A nanobody against a Halobellus ArsR family regulator

The target is an ArsR family transcriptional regulator from Halobellus, possibly a single domain of it: MTRRTVLQQLAELTDAQRRETTTVDALVSALDADEQTLTEHIDALVACELAHVDADGGVRATITGEELLALDTDEVIIVDPAGRSGDADA

The starting nanobody, numbered sequentially along its chain: EVQLVESGGGLVQAGGSLRLFCAASGFTFSDYLMAWLRQAPGKRREWVALIASGGSTAYADSVKDRFTISRDNAKNTVSLQMNSLKPEDTAIYFCARSPDGPGFLWGQGTQVTVSS

The two are predicted to dock like this:
Amino acid sequence: MTRRTVLQQLAELTDAQRRETTTVDALVSALDADEQTLTEHIDALVACELAHVDADGGVRATITGEELLALDTDEVIIVDPAGRSGDADA
Amino acid sequence: EVQLVESGGGLVQAGGSLRLFCAASGFTFSDYLMAWLRQAPGKRREWVALIASGGSTAYADSVKDRFTISRDNAKNTVSLQMNSLKPEDTAIYFCARSPDGPGFLWGQGTQVTVSS
Repeated sequence: MTRRTVLQQLAELTDAQRRETTTVDALVSALDADEQTLTEHIDALVACELAHVDADGGVRATITGEELLALDTDEVIIVDPAGRSGDADA
Repeated sequence: EVQLVESGGGLVQAGGSLRLFCAASGFTFSDYLMAWLRQAPGKRREWVALIASGGSTAYADSVKDRFTISRDNAKNTVSLQMNSLKPEDTAIYFCARSPDGPGFLWGQGTQVTVSS
């Protein structure tokens, strides 16, 4: 399971313009994923502004995330931010 | 009114390096994710690298560990350092801003040509 696969599943289950979200539990089920690993991927996507988590814990792709997937590329590698603590300046 | 102006393109031999620059104006630069896209003749536009407003970066597989994106919010610039260039990197490179609606916004592009 890669960050690209997580973003693809988010874009299939959600809608950035309508702000329609899914849950982590739904993503765990859809991807047959370990929840901790999935959460790490989601956090990285949020740090890169490709995904969004709302106050209720709903997760969706952003418009940027949807548009990045629409570019004709077979693979997206999401490099972790400098430092895994969610940005050194945070 | 948004303007993205790329520079630094040129002809370089395989294995060489080149640094691209993008000057941005007409928007609050620090609020946006910036990216580099590229398009080779006869091919579709592809994503190369991005840098989020908070500084997190991501790269396409084909350029990972060879290219480095950076931004300078004080100067409203984005840079792309390209090392270990290959002929397959030959393309027009576009600076792009994340969308507020459909599609990235991009500039006129700068030509990069890598000879064998």

All structures and effects described here are computed, and none has been confirmed by experiment.

The first mutant carries S53->R in CDR2 of the binder, where serine hydrogen-bonds to target E49 through both backbone and side chain. The modelled interaction is essentially unchanged, so the starting design remains the reference. Arginine keeps the backbone bond and forms a salt bridge with E49, which binder L33 now also touches. The charge pair may simply replace what the serine hydroxyl supplied.

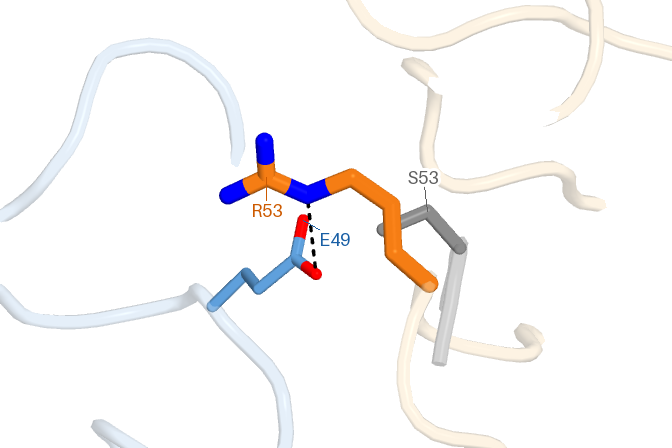
S53->R beside target E49, with the old side chain in gray, the new one in orange and target residues in blue. Here and below, any dashes link polar atoms that lie close in one sampled model; the description keeps to bonds found in a majority of the models.

Also in CDR2, T57->L replaces a threonine that only grazes target C48, I78 and V79. The swap is computed to be favorable, and this mutant becomes the reference. Leucine rests against V79, in a target strand, and the two backbones hydrogen-bond. Binder framework residues R45 and E46 also reach target D72, and binder W47 reaches T73. A more hydrophobic side chain may help seat CDR2 along the strand.

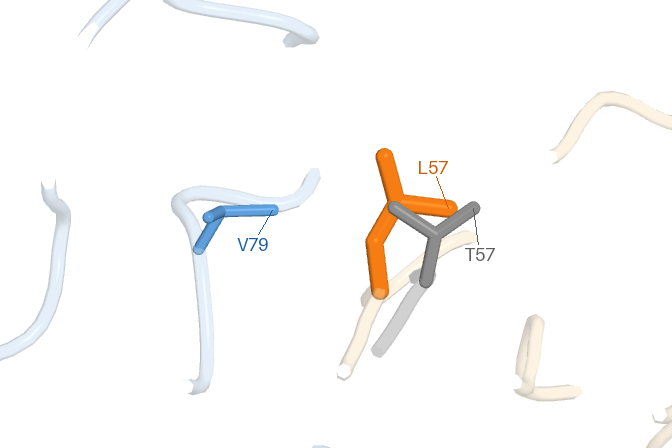
T57->L with target V79.

Binder Y59, further along CDR2, shares a backbone hydrogen bond with target I77. With Y59->R the computed effect is neutral, and tyrosine is retained. Arginine bonds to the backbone of I78 instead, while binder R45 loses its bond to target D72 and binder K64 leaves I77. Pairing through the main chain probably makes few demands on this side chain.

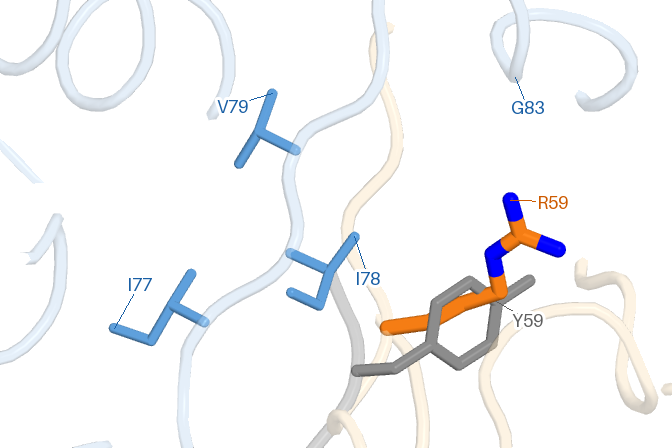
Y59->R with target I77, I78, V79 and G83.

In CDR3 of the binder, P99->N exchanges a proline that lies against I63, T64 and E67 of a target helix. The modelled interaction gets weaker, and the swap is set aside. Asparagine finds no lasting partner. Binder G103 gains a backbone bond to target E67, but the framework contacts of E46 with D72 and W47 with T73 disappear. In this version of the loop, nothing seems to make up for the packing and rigidity of the proline ring.

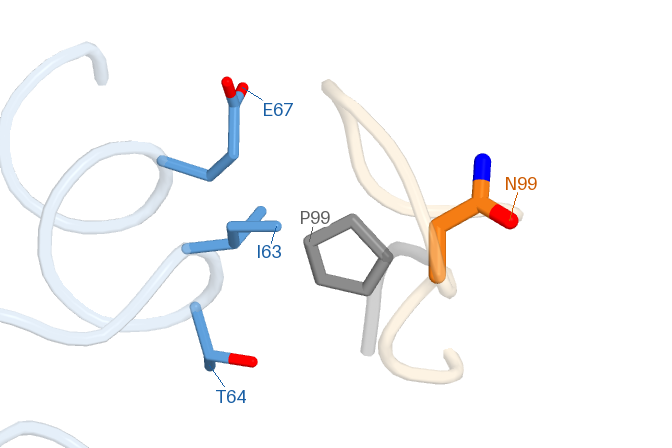
P99->N with target I63, T64 and E67.

Binder F104, in the same loop, covers target T64, E67 and L71. The swap F104->V is computed to be strongly unfavorable and is dropped. The mutant has no reliably predicted placement on the target, so its contacts cannot be read. Valine is hydrophobic but short, and probably cannot span the stretch of surface that the aromatic ring covers.

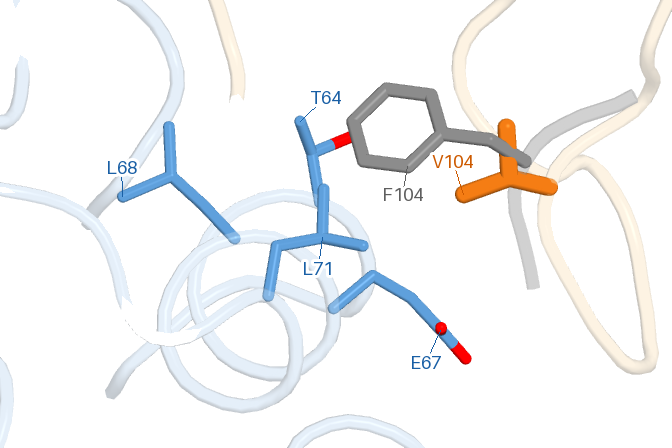
F104->V with target T64, E67, L68 and L71.

The next mutant combines P99->N with G101->T in CDR3. The binder's proline sits on target I63, T64 and E67, while its glycine only brushes I63. The modelled interaction gets stronger, and both swaps enter the reference. N99 now makes a backbone hydrogen bond to target T64, and binder S98 bonds to the same threonine. Binder D100 gains a backbone bond and a salt bridge with target R19, although F104 slips off T64. T101 itself makes only faint contact with I63 and E67. Since P99->N alone is unfavorable, threonine may act by reshaping the loop so that its neighbors can engage. G101->T is not tested alone, so the gain belongs to the pair.

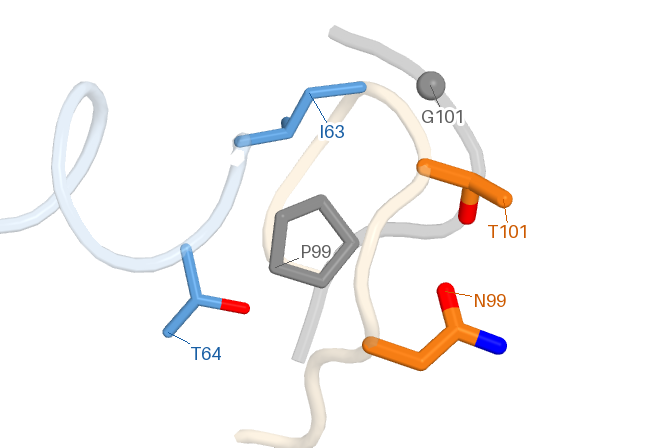
P99->N and G101->T with target I63 and T64, the old binder laid onto the new pose.

Two CDR2 swaps come together in S53->G and L57->E. Binder S53 holds its hydrogen bonds to target E49, and L57, in the current reference, lies loosely near target C48, V79, D80 and P81. The combination is computed to be unfavorable, and neither swap is kept. G53 retains only the backbone bond to E49, while E57 pairs with the backbone of V79 and binder W47 picks up target L71. The missing hydroxyl could be responsible, as could a negative charge near target V79 and D80; this mutant cannot separate the two.

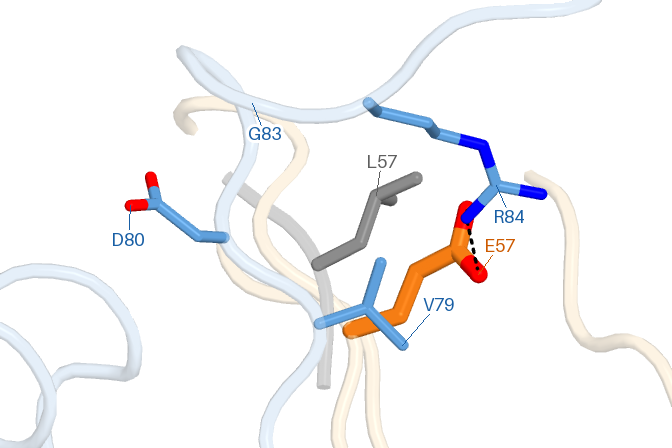
L57->E with target V79, D80, G83 and R84.

The binder's L50, in CDR2, nestles against C48 and the target's own L50. After L50->V the modelled interaction gets much weaker, so leucine stays. No dependable pose emerges for the mutant. Valine is one carbon shorter and branches closer to the backbone, which probably leaves it unable to fill this hydrophobic contact.

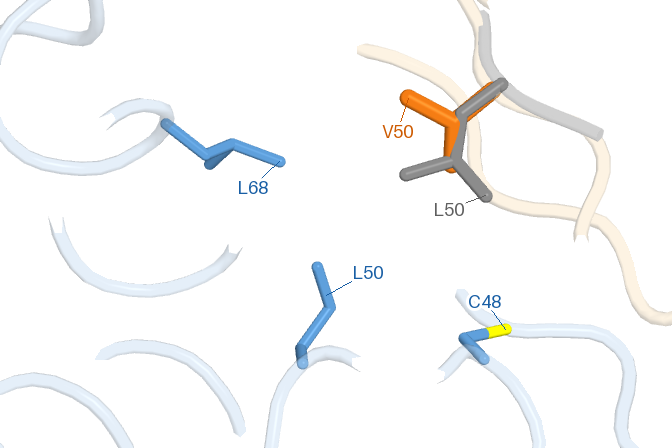
Binder L50->V with target C48, L50 and L68.

D100->R reverses a charge in CDR3. In the reference, this binder aspartate forms salt bridges with target R19 and R60, lies against T62, and hydrogen-bonds to R19 and the backbone of I63. The computed effect is strongly unfavorable, and the mutant is discarded. Arginine keeps only a glancing contact with I63, and binder S98 loses its hold on target T64. A positive side chain facing two arginines is likely to be repelled, disturbing the nearby loop as well.

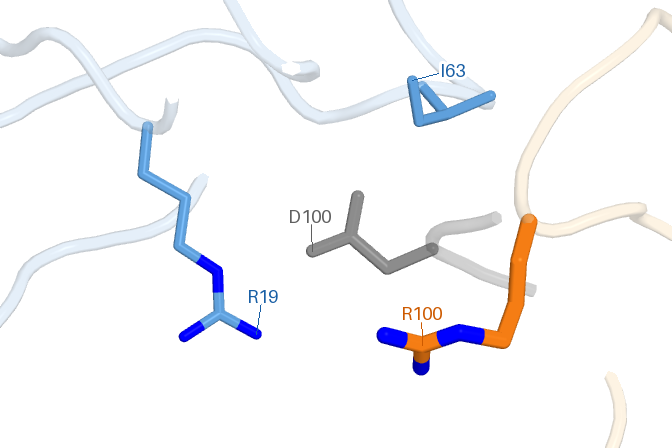
D100->R with target R19 and I63, the old binder laid onto the new pose.

With L50->I, the binder leucine that meets target C48 and L50 is exchanged for its isomer. The modelled interaction weakens sharply, and the reference stands. Isoleucine hardly reaches target L50 and L68, and binder F104 loses its backbone bond to target E67. New contacts from binder W47 to target D72 and binder S56 to target P81 do not compensate. Taken with valine, this suggests that shape matters as much as hydrophobicity here, since both replacements branch at the beta carbon whereas leucine branches farther out.

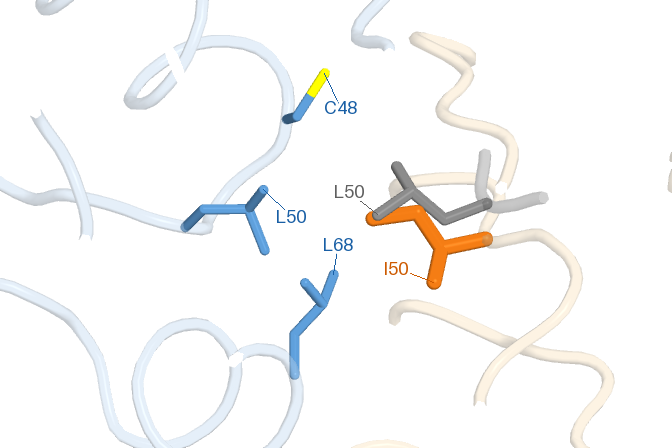
Binder L50->I with target C48, L50 and L68.

G103->Q adds a side chain to a CDR3 glycine whose backbone hydrogen-bonds to target E67. Little changes in the modelled interaction, and the swap is not adopted. Glutamine has no persistent contact, binder F104 also loses its bond to E67, and binder L50 parts from target L50. Meanwhile binder L33 gains target E49 and binder W47 gains L71, so the losses and gains may roughly cancel.

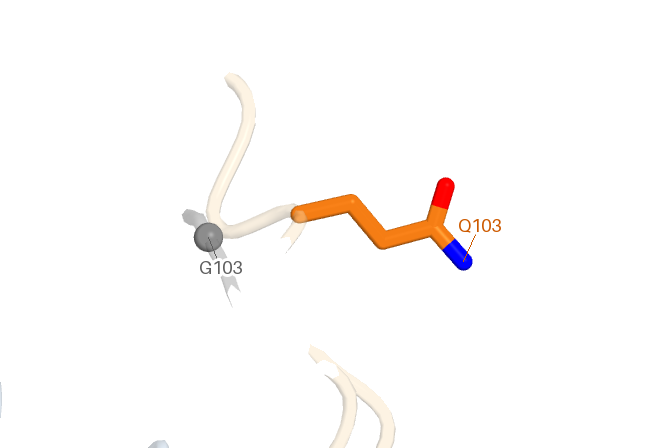
G103->Q, with the old binder laid onto the new pose and no target residue close enough to be drawn.

S53->D and G103->S alter CDR2 and CDR3 at once, at binder positions that hydrogen-bond to target E49 and E67, respectively. Together they are computed to be highly unfavorable, and both are left behind. The prediction settles on no clear arrangement of the complex. Repulsion between aspartate and E49 is a plausible cause, given that arginine is tolerated at 53 and glutamine at 103, but neither of these swaps is tested separately.

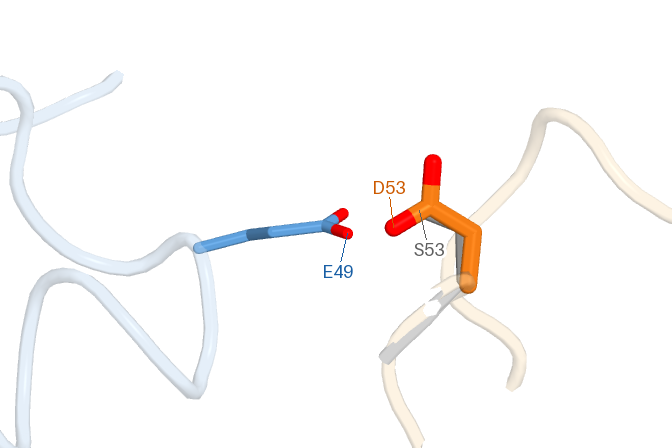
S53->D near target E49, the mutant laid onto the earlier design's pose.

Another double mutant joins D100->P and F104->A. Binder D100 engages target R19, R60, T62 and I63, while F104 lies on target E67 and L71 and bonds to E67 through its backbone. The modelled interaction gets far weaker, and the reference keeps both residues. The mutant's position on the target is uncertain. Proline removes the charge and a backbone NH, and alanine removes the ring. Either might suffice, judging by the earlier single swaps at these positions.

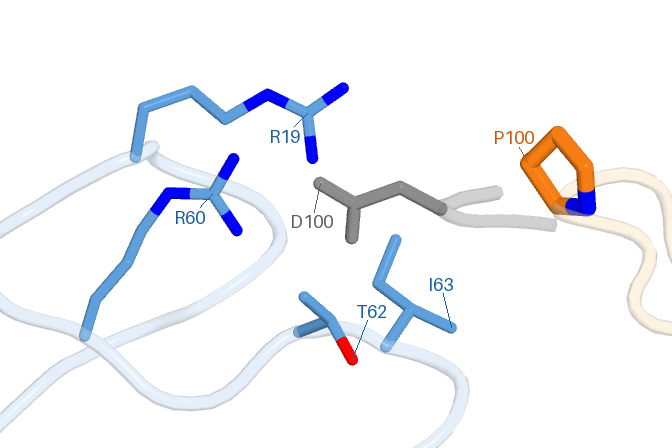
D100->P with target R19, R60, T62 and I63, the mutant laid onto the earlier design's pose.

Binder G54, in CDR2, makes only slight contact with target E49. G54->I is computed to be unfavorable by a wide margin and is not carried forward. Isoleucine merely skims target A47 and E49. Binder L33, W47 and P102 gain contacts with target E49, L71 and Q17, respectively, but binder S98 lets go of T64 and D100 loses its backbone bond to R19. A beta-branched residue may strain the CDR2 turn and shift the binder enough to loosen CDR3.

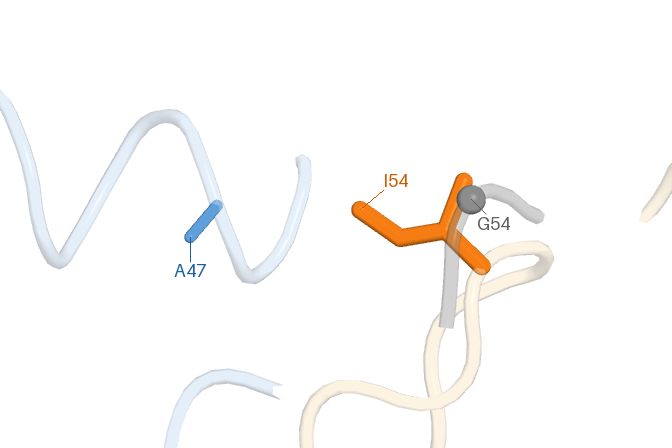
G54->I with target A47.

In CDR3, P102->W replaces a binder proline that rests on target I63. The modelled interaction gets stronger, making this mutant the new reference. Tryptophan itself touches I63 and E67 only lightly, while binder F104 regains target T64 and binder L33 meets E49. The new ring's contacts do not explain the gain, which may instead come from a better-placed loop.

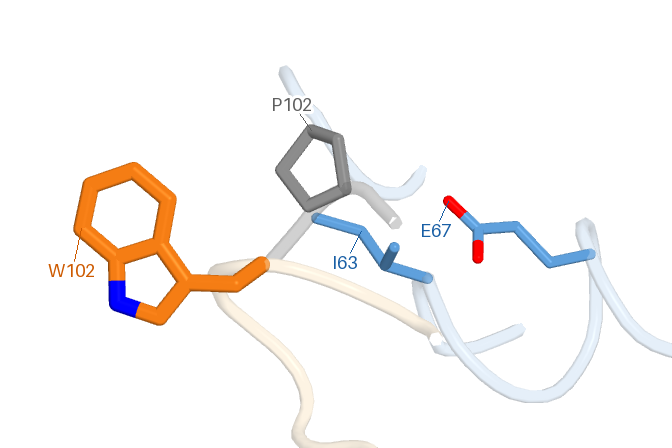
P102->W with target I63 and E67.

G54->Y puts an aromatic ring on the CDR2 glycine, which now lies at the margin of target E49 and R84. The swap is computed to be neutral, and glycine is kept. Tyrosine just brushes E49, and binder R45 loses its backbone bond to target D72. Bulk alone therefore seems not to explain the isoleucine result, and branching near the backbone is the likelier difficulty.

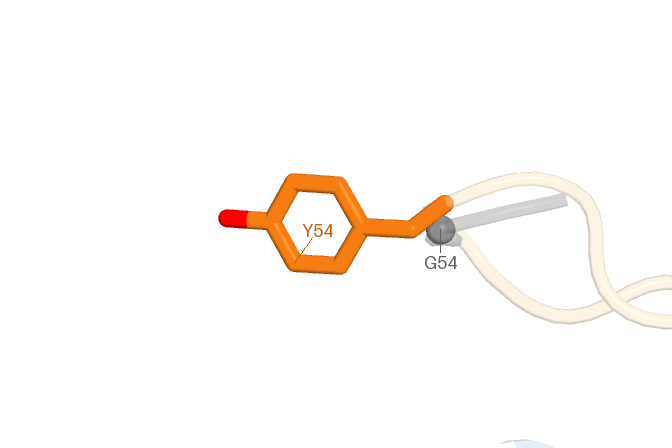
G54->Y, with the old binder laid onto the new pose and no target residue close enough to be drawn.

The best design overall carries T57->L, P99->N, G101->T and P102->W. Its interface is predicted with confidence, and its modelled interaction is much stronger than that of the starting nanobody.

Its sequence is: EVQLVESGGGLVQAGGSLRLFCAASGFTFSDYLMAWLRQAPGKRREWVALIASGGSLAYADSVKDRFTISRDNAKNTVSLQMNSLKPEDTAIYFCARSNDTWGFLWGQGTQVTVSS

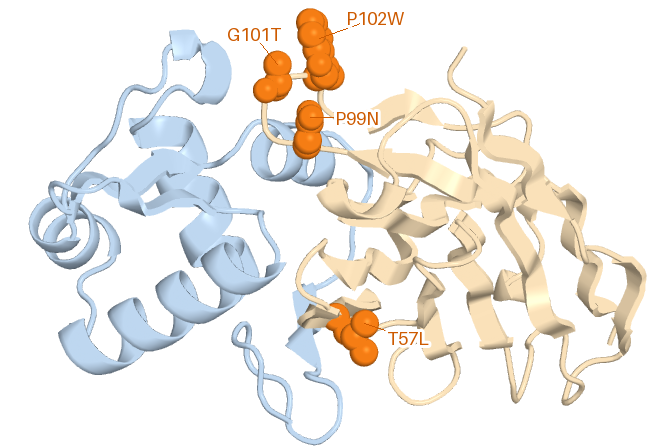
The whole final complex, with the target in pale blue, the binder in pale orange and the side chains that differ from the start as orange spheres.

Against this target, the predictions favor leucine at binder position 50 to meet target C48 and L50, a large aromatic side chain at 104 to cover the helix at T64, E67 and L68, and aspartate at 100 facing target R19 and R60. Binder S98 and N99 add hydrogen bonds to T64, with N99 favored only in the company of T101, and tryptophan is preferred to proline at 102. Binder L57 and Y59 pair with the target strand at V79 and I77, serine or arginine at 53 suits target E49, and framework W47 lies over target L68, L71, T73 and V76.

The predictions disfavor beta-branched side chains at binder positions 50 and 54, a small residue at 104 and a positive charge at 100. Acidic residues at 53 and 57 also look unpromising, although that evidence comes only from double mutants.